Substitutions in an antibody Fv against a bacterial MerR-type helix-turn-helix protein

The antibody covers a largely helical surface of its target, a bacterial HTH merR-type domain-containing protein. Leucine, methionine, phenylalanine and cysteine side chains lie there among histidines, with charged residues nearby.

Target sequence: MDQKQVFTTGEVAGLLHIHQTTVIDWAKKGFVKSYRTPGGHRRIEKESLLMFLHCHKMPIPAELESRNKPAENPALLEHRRPHIIR

Starting Fv: VH: QVQLVQSGAEVKKPGASVKVSCKASGYTFTSYVIHWVRQAPGQGLEWMGTIIPKYGITNYAQKFQGRVSMTRDTSTSTVYMELSSLRYEDTAVYYCARSGDTEEGSYTNPGGIHMGYWGQGTLVTVSS VL: QSVLTQPASVSGSPGQSITISCTGTSSDVGNFGAVSWYQQHPGKAPKLMIYEDSERPSGVSSRFSGSKSGNTASLTISGLQAEDEADYYCFSFIRIGLLVFGGGTKLTVL

Antibody residues carry HC (heavy chain) or LC (light chain), and residues without a prefix belong to the target. Numbering is sequential along each chain. Every statement about binding rests on a computed assessment of a modelled structure, and nothing is measured.

At the start, CDR-H2 lies against Leu50, Met51 and His54, while CDR-L3 covers Gly30 to Lys33 and the neighboring helix. Each candidate is made from the parent, the best design so far, and compared with it.

1. The first candidate is HC Tyr55→Ser + HC Gly100→Ile. The tyrosine rests on Leu50, His54 and Glu65 and hydrogen-bonds to Glu65; the glycine has no lasting contact. With this pair, predicted binding comes out far weaker than for the parent. No reliable complex emerges. Serine probably cannot span the surface the ring covered, and isoleucine may strain CDR-H3.

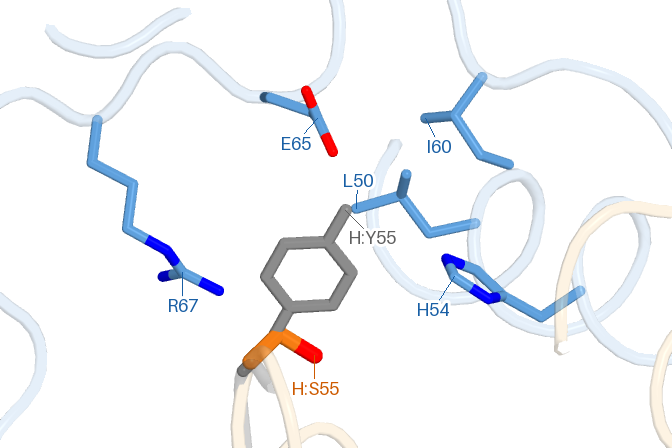
HC Tyr55→Ser, overlaid on the parent's pose near Leu50, His54 and Glu65, with the old side chain gray, the new one orange and target residues blue. Throughout, dashed lines are the polar contacts of just the one model drawn; the text follows the consensus of the predictions, so the two can differ.

2. Next is HC Ile57→Tyr + HC Asn59→Ile + HC Gly112→Ile. The original isoleucine touches Glu47 and Leu50, the asparagine touches Met51, and the glycine grazes His54, Cys55 and Lys57. In this variant, the antibody's modelled hold is far weaker, and its placement is uncertain. Added bulk so close to the helix may cause crowding.

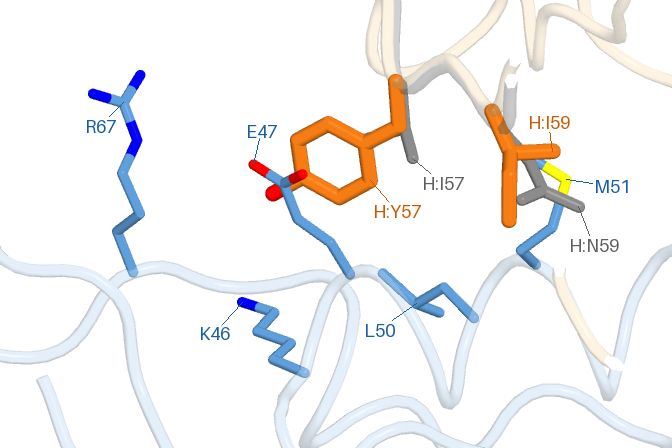
HC Ile57→Tyr + HC Asn59→Ile, with Glu47, Leu50 and Met51.

3. HC Ile52→Phe + HC Tyr55→Met + LC Glu52→Gln replaces an isoleucine against Met51 and His54, the tyrosine bonded to Glu65, and a glutamate salt-bridged to Lys57. The predicted effect on binding is strongly unfavorable. There is no dependable structure to inspect, but methionine lacks the tyrosine's hydroxyl and glutamine lacks the charge a salt bridge needs.

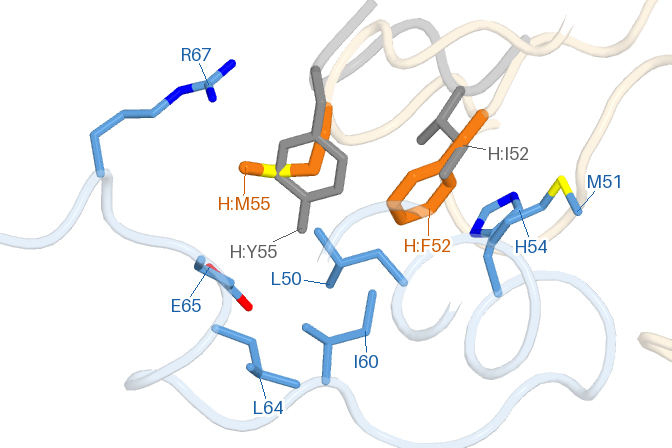
HC Tyr55→Met + HC Ile52→Phe, with Leu50, Met51, His54 and Glu65.

4. HC Tyr55→Asn + HC Asn59→Gln + HC Asn109→Leu alters the same tyrosine, a contact with Met51 and a faint contact with Lys57. If these substitutions are made, binding is expected to be much poorer. HC Gln59 still meets Met51, but HC Asn55 only brushes Leu50 and HC Leu109 finds no stable partner. The antibody shifts, losing the salt bridge from HC Lys54 to Glu65 and the contact of LC Ile96 with Lys33. Shortening HC residue 55 plausibly contributes.

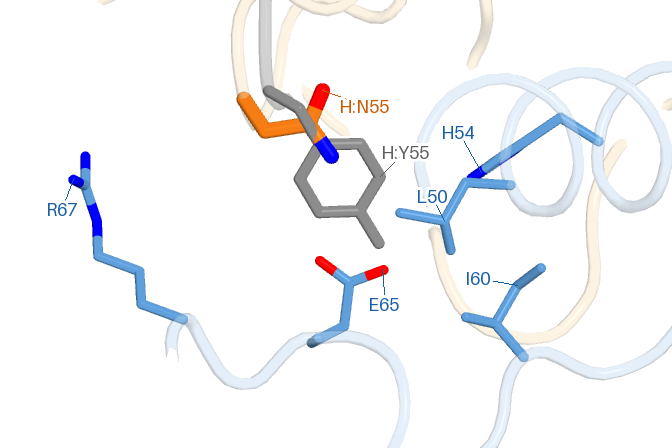
HC Tyr55→Asn, with Leu50, His54 and Glu65.

5. In HC Ile57→Asn + HC Ile113→Val, the first isoleucine lies on Glu47 and Leu50, while the second touches Cys55 and shares a backbone hydrogen bond with it. The prediction suggests that this variant binds much less strongly than the parent. No trustworthy arrangement is found. Asparagine may suit Leu50 poorly, though this candidate cannot separate the two substitutions.

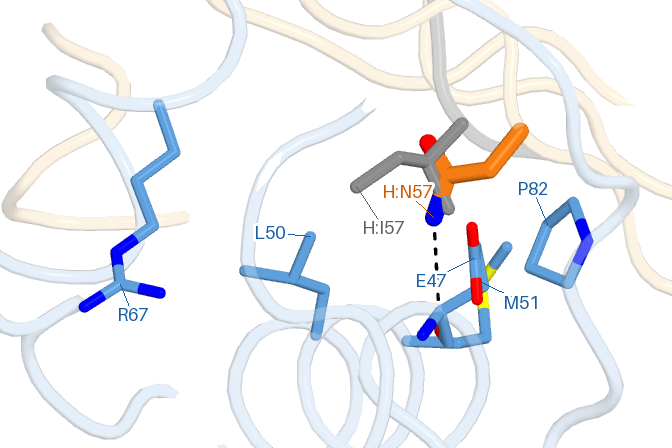
HC Ile57→Asn, with Glu47, Leu50 and Met51.

6. HC Glu104→Pro + LC Gly33→Leu changes residues in CDR-H3 and CDR-L1, neither in steady contact with the target. With this pair, computed binding comes out stronger, and the candidate becomes the parent. LC Leu33 now lies against Phe31 and His56, while HC Pro104 makes no lasting contact. HC Gly112 gains a backbone hydrogen bond with His54, and LC Asn31 reaches Lys29. Leucine covering two aromatic rings is a likely benefit, although proline may also help by stiffening its loop.

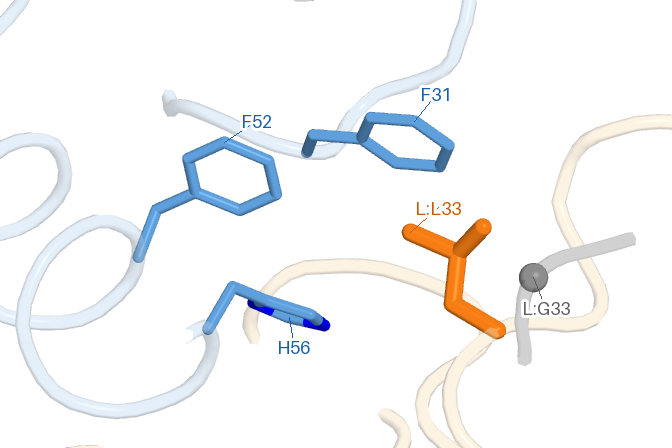
LC Gly33→Leu, with Phe31, Phe52 and His56.

7. Consider HC Met115→Phe + LC Phe93→Tyr + LC Ile94→Val. The methionine has no stable contact, LC Phe93 sits against Phe31, Phe52 and His56, and the isoleucine grazes Lys29 and Phe31. In this variant, the predicted hold is stronger, and all three substitutions are carried forward. LC Tyr93 keeps the aromatic contacts and adds a hydrogen bond to the Phe31 backbone; the other two gain nothing directly. The antibody resettles, bringing HC Val33 onto His54 and Cys55 and HC Ile52 onto Leu50, at the cost of the backbone bonds to His54 and Cys55 and the contact of HC Asn109 with Lys57. The new hydroxyl is an attractive explanation, but it is not tested alone.

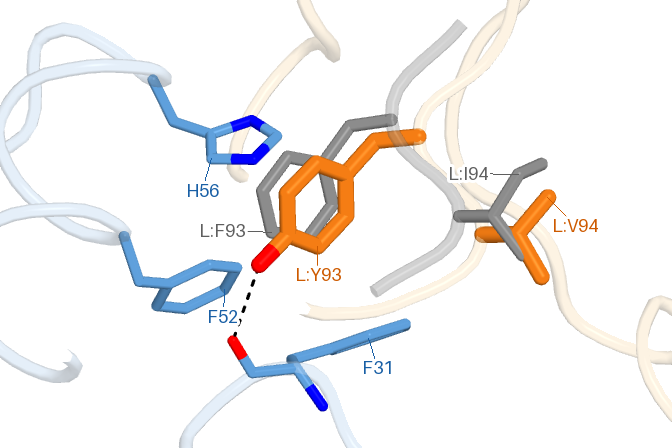
LC Phe93→Tyr + LC Ile94→Val, with Phe31, Phe52 and His56.

8. HC Tyr107→Leu is a single substitution in CDR-H3. In the current parent, this tyrosine nestles among Leu16, Ile18, Trp26, Leu53, Met58 and Pro59 and hydrogen-bonds to the Pro59 backbone. The computed effect on binding is unfavorable. Leucine loses Trp26, Leu53 and the hydrogen bond, and HC Tyr55 loses its bond to His54. Hydrophobic character alone seems insufficient here without the ring's reach and polar tip.

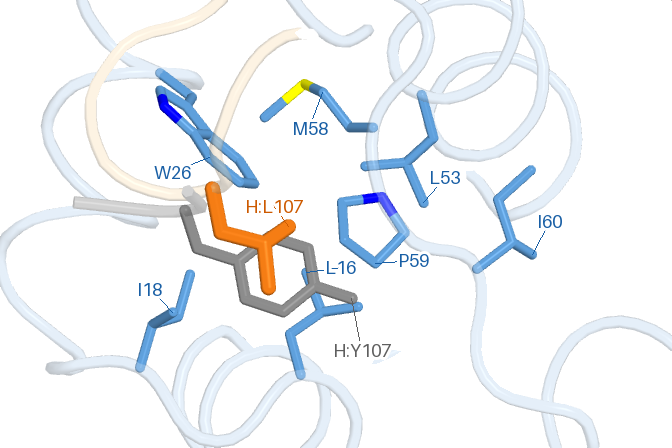
HC Tyr107→Leu, with Leu16, Ile18, Trp26, Leu53, Met58 and Pro59.

9. HC Pro110→Ala + HC Ile113→Asn replaces a proline against His56 and Met58 and an isoleucine against Cys55 and His56. If both are made, binding is predicted to be far poorer. HC Ala110 merely skims His54, and HC Asn113 makes only a backbone bond with Cys55. The antibody moves, regaining the backbone bond to His54 and the salt bridge to Lys57, but HC Val33 leaves the helix and HC Ile52 leaves Leu50. The recovered polar contacts apparently do not repay the lost nonpolar packing.

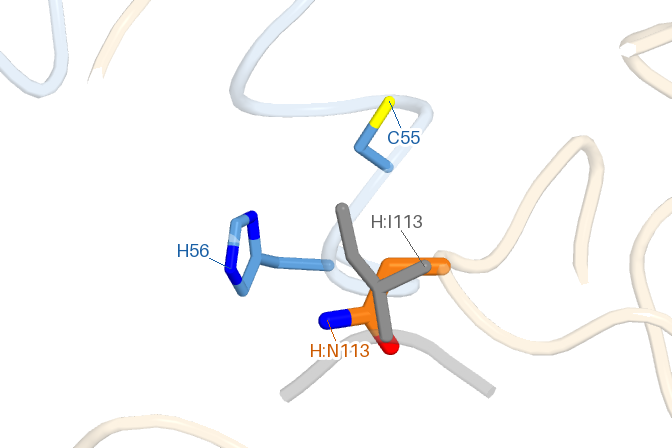
HC Ile113→Asn, with Cys55 and His56.

10. In HC Ile52→Thr + HC Pro104→Trp, the isoleucine spans Leu50, Met51 and His54, and the proline scarcely reaches Lys57. In the model, this variant seems to bind far less strongly than the parent. HC Trp104 gains contact with Lys57 and Met58, but HC Thr52 loses Leu50. HC Tyr55 also parts from His54 and LC Ile96 from Met51, which HC Ile57 now touches. The smaller, more polar threonine may loosen the fit along the helix, or the tryptophan may disturb it.

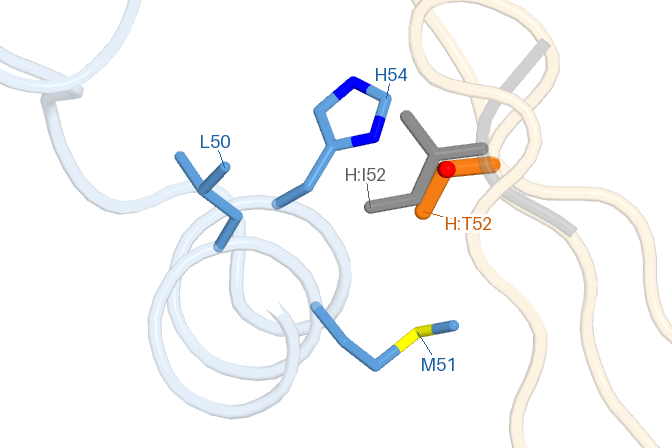
HC Ile52→Thr, with Leu50, Met51 and His54.

11. HC Ile57→Met + LC Tyr93→Val + LC Arg95→Leu changes the residues resting, respectively, on Glu47 and Leu50, on Phe31, Phe52 and His56, and on Gly30. With these substitutions, predicted binding comes out weaker than for the parent. HC Met57 adds Met51 and LC Leu95 keeps Gly30, but LC Val93 retains only a glancing contact with His56, and HC Ile52 loses Leu50. Removing the aromatic ring and its hydrogen bond probably outweighs the gain.

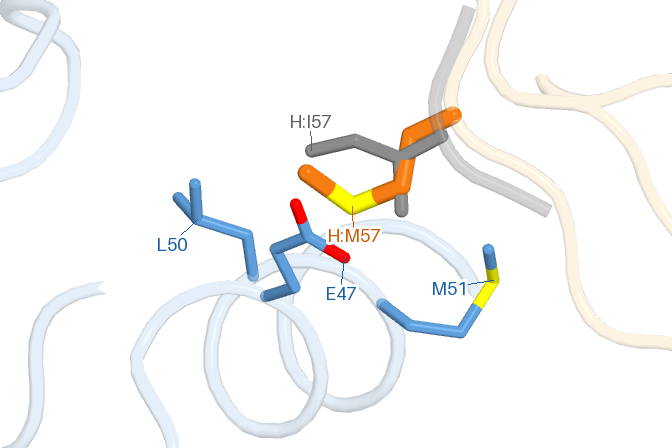
HC Ile57→Met, with Glu47, Leu50 and Met51.

12. HC Tyr55→Arg replaces a ring that now lies on Leu50 and His54 and hydrogen-bonds to His54 and Glu65. In this variant, the modelled hold is essentially unchanged, and the parent is retained. Arginine gives up His54 but touches Leu50 and Glu65 and bonds to the Glu65 backbone. Its long stem and polar end appear to stand in for tyrosine, although the like charge of nearby Lys46 may offset any benefit.

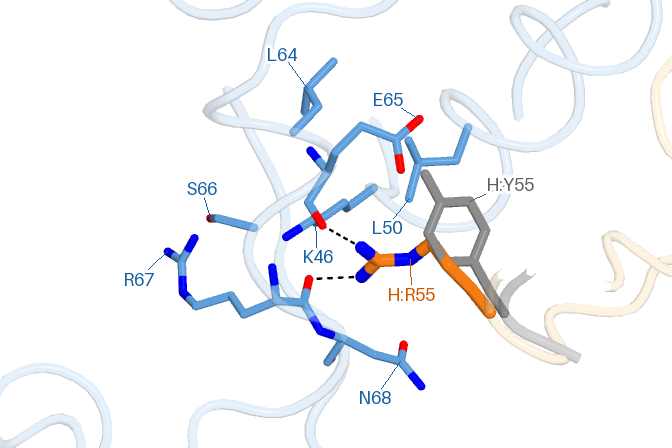
HC Tyr55→Arg, with Lys46, Leu50 and Glu65.

13. HC Ser99→Gly + HC Tyr107→Asn alters a serine that grazes Lys57 and the tyrosine in the pocket around Trp26. The predicted effect is strongly unfavorable. HC Gly99 has no persistent contact, and HC Asn107 only brushes Ile18. A short amide leaves the hydrophobic pocket largely unfilled, which is the likely cause given the result with leucine.

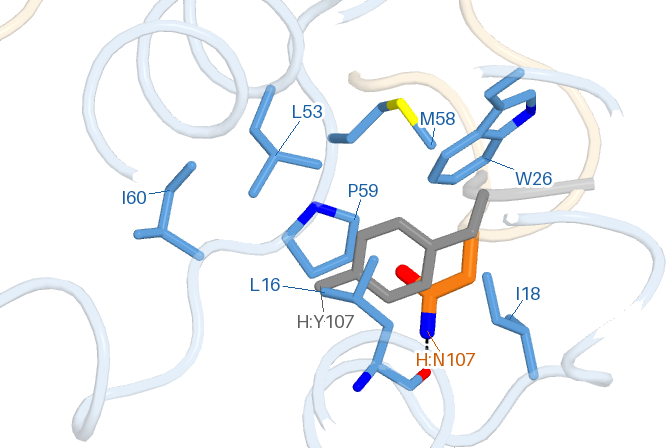
HC Tyr107→Asn, with Leu16, Ile18, Trp26 and Pro59.

14. HC Ile113→Val, earlier part of candidate 5, is now made alone. The isoleucine lies against Cys55 and His56. If it is shortened to valine, binding is expected to be better, and this candidate becomes the parent. Valine touches the same two residues, so the contacts do not explain the gain. The result casts suspicion on HC Ile57→Asn in candidate 5, although that candidate had a different parent.

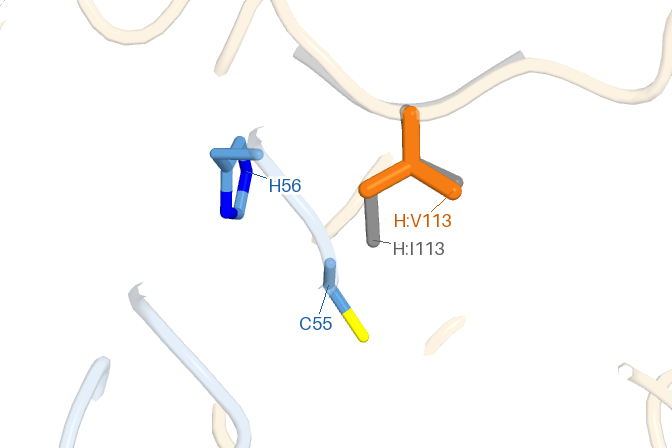
HC Ile113→Val, with Cys55 and His56.

15. Next is HC Tyr55→Trp + HC Gly105→Trp + LC Leu33→Asn. The tyrosine contacts Leu50 and His54, the glycine shares a backbone hydrogen bond with Lys57, and the leucine covers Phe31 and His56. By prediction, this variant seems to bind much less strongly than the parent. HC Trp55 touches only Glu65, and LC Asn33 hardly reaches Phe31. HC Trp105 keeps the backbone bond, but the antibody shifts, and HC Gly100 and HC Thr102 lose their hydrogen bonds to Lys57. Losses on both chains probably contribute.

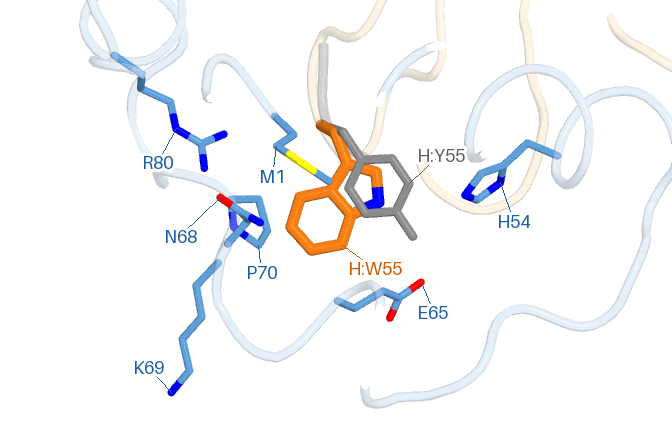
HC Tyr55→Trp, with the parent overlaid on the candidate's pose, near His54, Glu65 and Asn68.

16. HC Ile52→Thr + HC Tyr107→Gln replaces the isoleucine on Leu50, Met51 and His54 and the pocket tyrosine bonded to Pro59. With this pair, computed binding comes out far weaker than for the parent. The antibody cannot be placed with confidence. Both substitutions put smaller polar groups at largely nonpolar sites, a likely mismatch that agrees with earlier candidates.

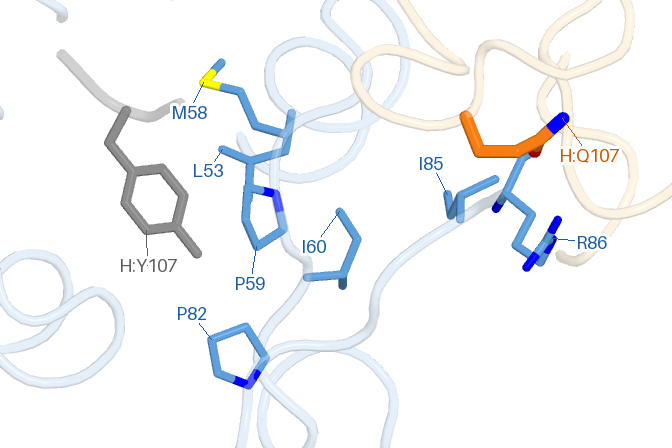
HC Tyr107→Gln, overlaid on the parent's pose near Leu53, Met58 and Pro59.

17. HC Ser106→Glu changes a serine in marginal contact with Met58. In this variant, the predicted hold is about the same, and the parent is kept. Glutamate likewise only skims Met58, while LC Asn31 gains Lys29 and HC Tyr32 loses Lys57. The side chain probably faces mostly solvent, where a charge costs little.

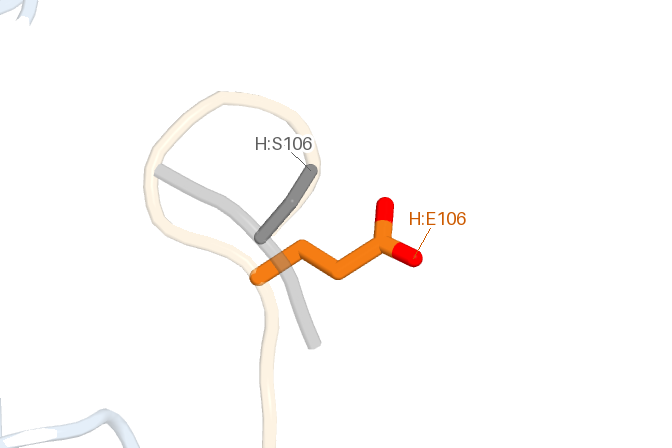
HC Ser106→Glu, with no target residue near enough to be drawn.

The best design overall is candidate 14, which has a confidently modelled interface and is predicted to bind far better than the starting Fv. It carries HC Glu104→Pro + HC Ile113→Val + HC Met115→Phe + LC Gly33→Leu + LC Phe93→Tyr + LC Ile94→Val.

Final Fv: VH: QVQLVQSGAEVKKPGASVKVSCKASGYTFTSYVIHWVRQAPGQGLEWMGTIIPKYGITNYAQKFQGRVSMTRDTSTSTVYMELSSLRYEDTAVYYCARSGDTEPGSYTNPGGVHFGYWGQGTLVTVSS VL: QSVLTQPASVSGSPGQSITISCTGTSSDVGNFLAVSWYQQHPGKAPKLMIYEDSERPSGVSSRFSGSKSGNTASLTISGLQAEDEADYYCFSYVRIGLLVFGGGTKLTVL

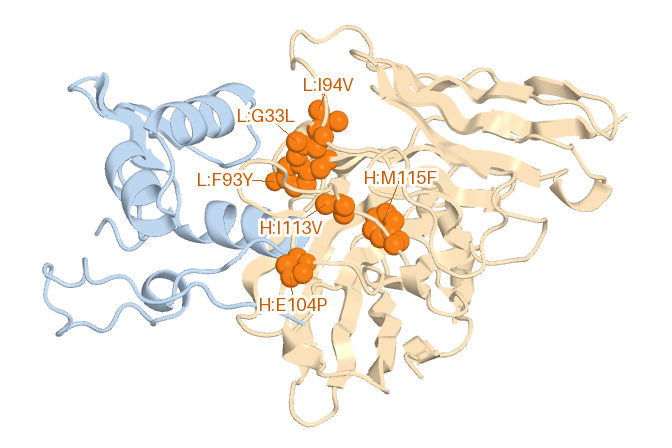
The whole final complex, with the target pale blue, the antibody pale orange and side chains that differ from the start as orange spheres.

The predictions favor tyrosine where the target offers a hydrophobic surface beside an accessible backbone group. The clearest case is HC Tyr107, which reaches Trp26 and Leu53 and bonds to Pro59. LC Tyr93 plays a similar part at Phe31, Phe52 and His56, with nonpolar LC Leu33 alongside, although the evidence for these two comes from combined substitutions.

Along the helix from Leu50 to His56, the favored side chains are compact and nonpolar: HC Ile52, HC Pro110 and HC Val113, with valine preferred to isoleucine at the last. HC position 55 accepts tyrosine or arginine, each able to touch Leu50 while making a hydrogen bond. Polar contacts complete the modelled interface, joining CDR-H3 to Lys57, HC Lys54 to Glu65 and the LC Ile96 backbone to Gly30.

The predictions argue against shrinking HC Tyr107. Less directly, they disfavor small polar residues at HC positions 52, 55, 57 and 113 or LC position 33, loss of the ring at LC position 93, and several bulky additions to the heavy-chain loops at once.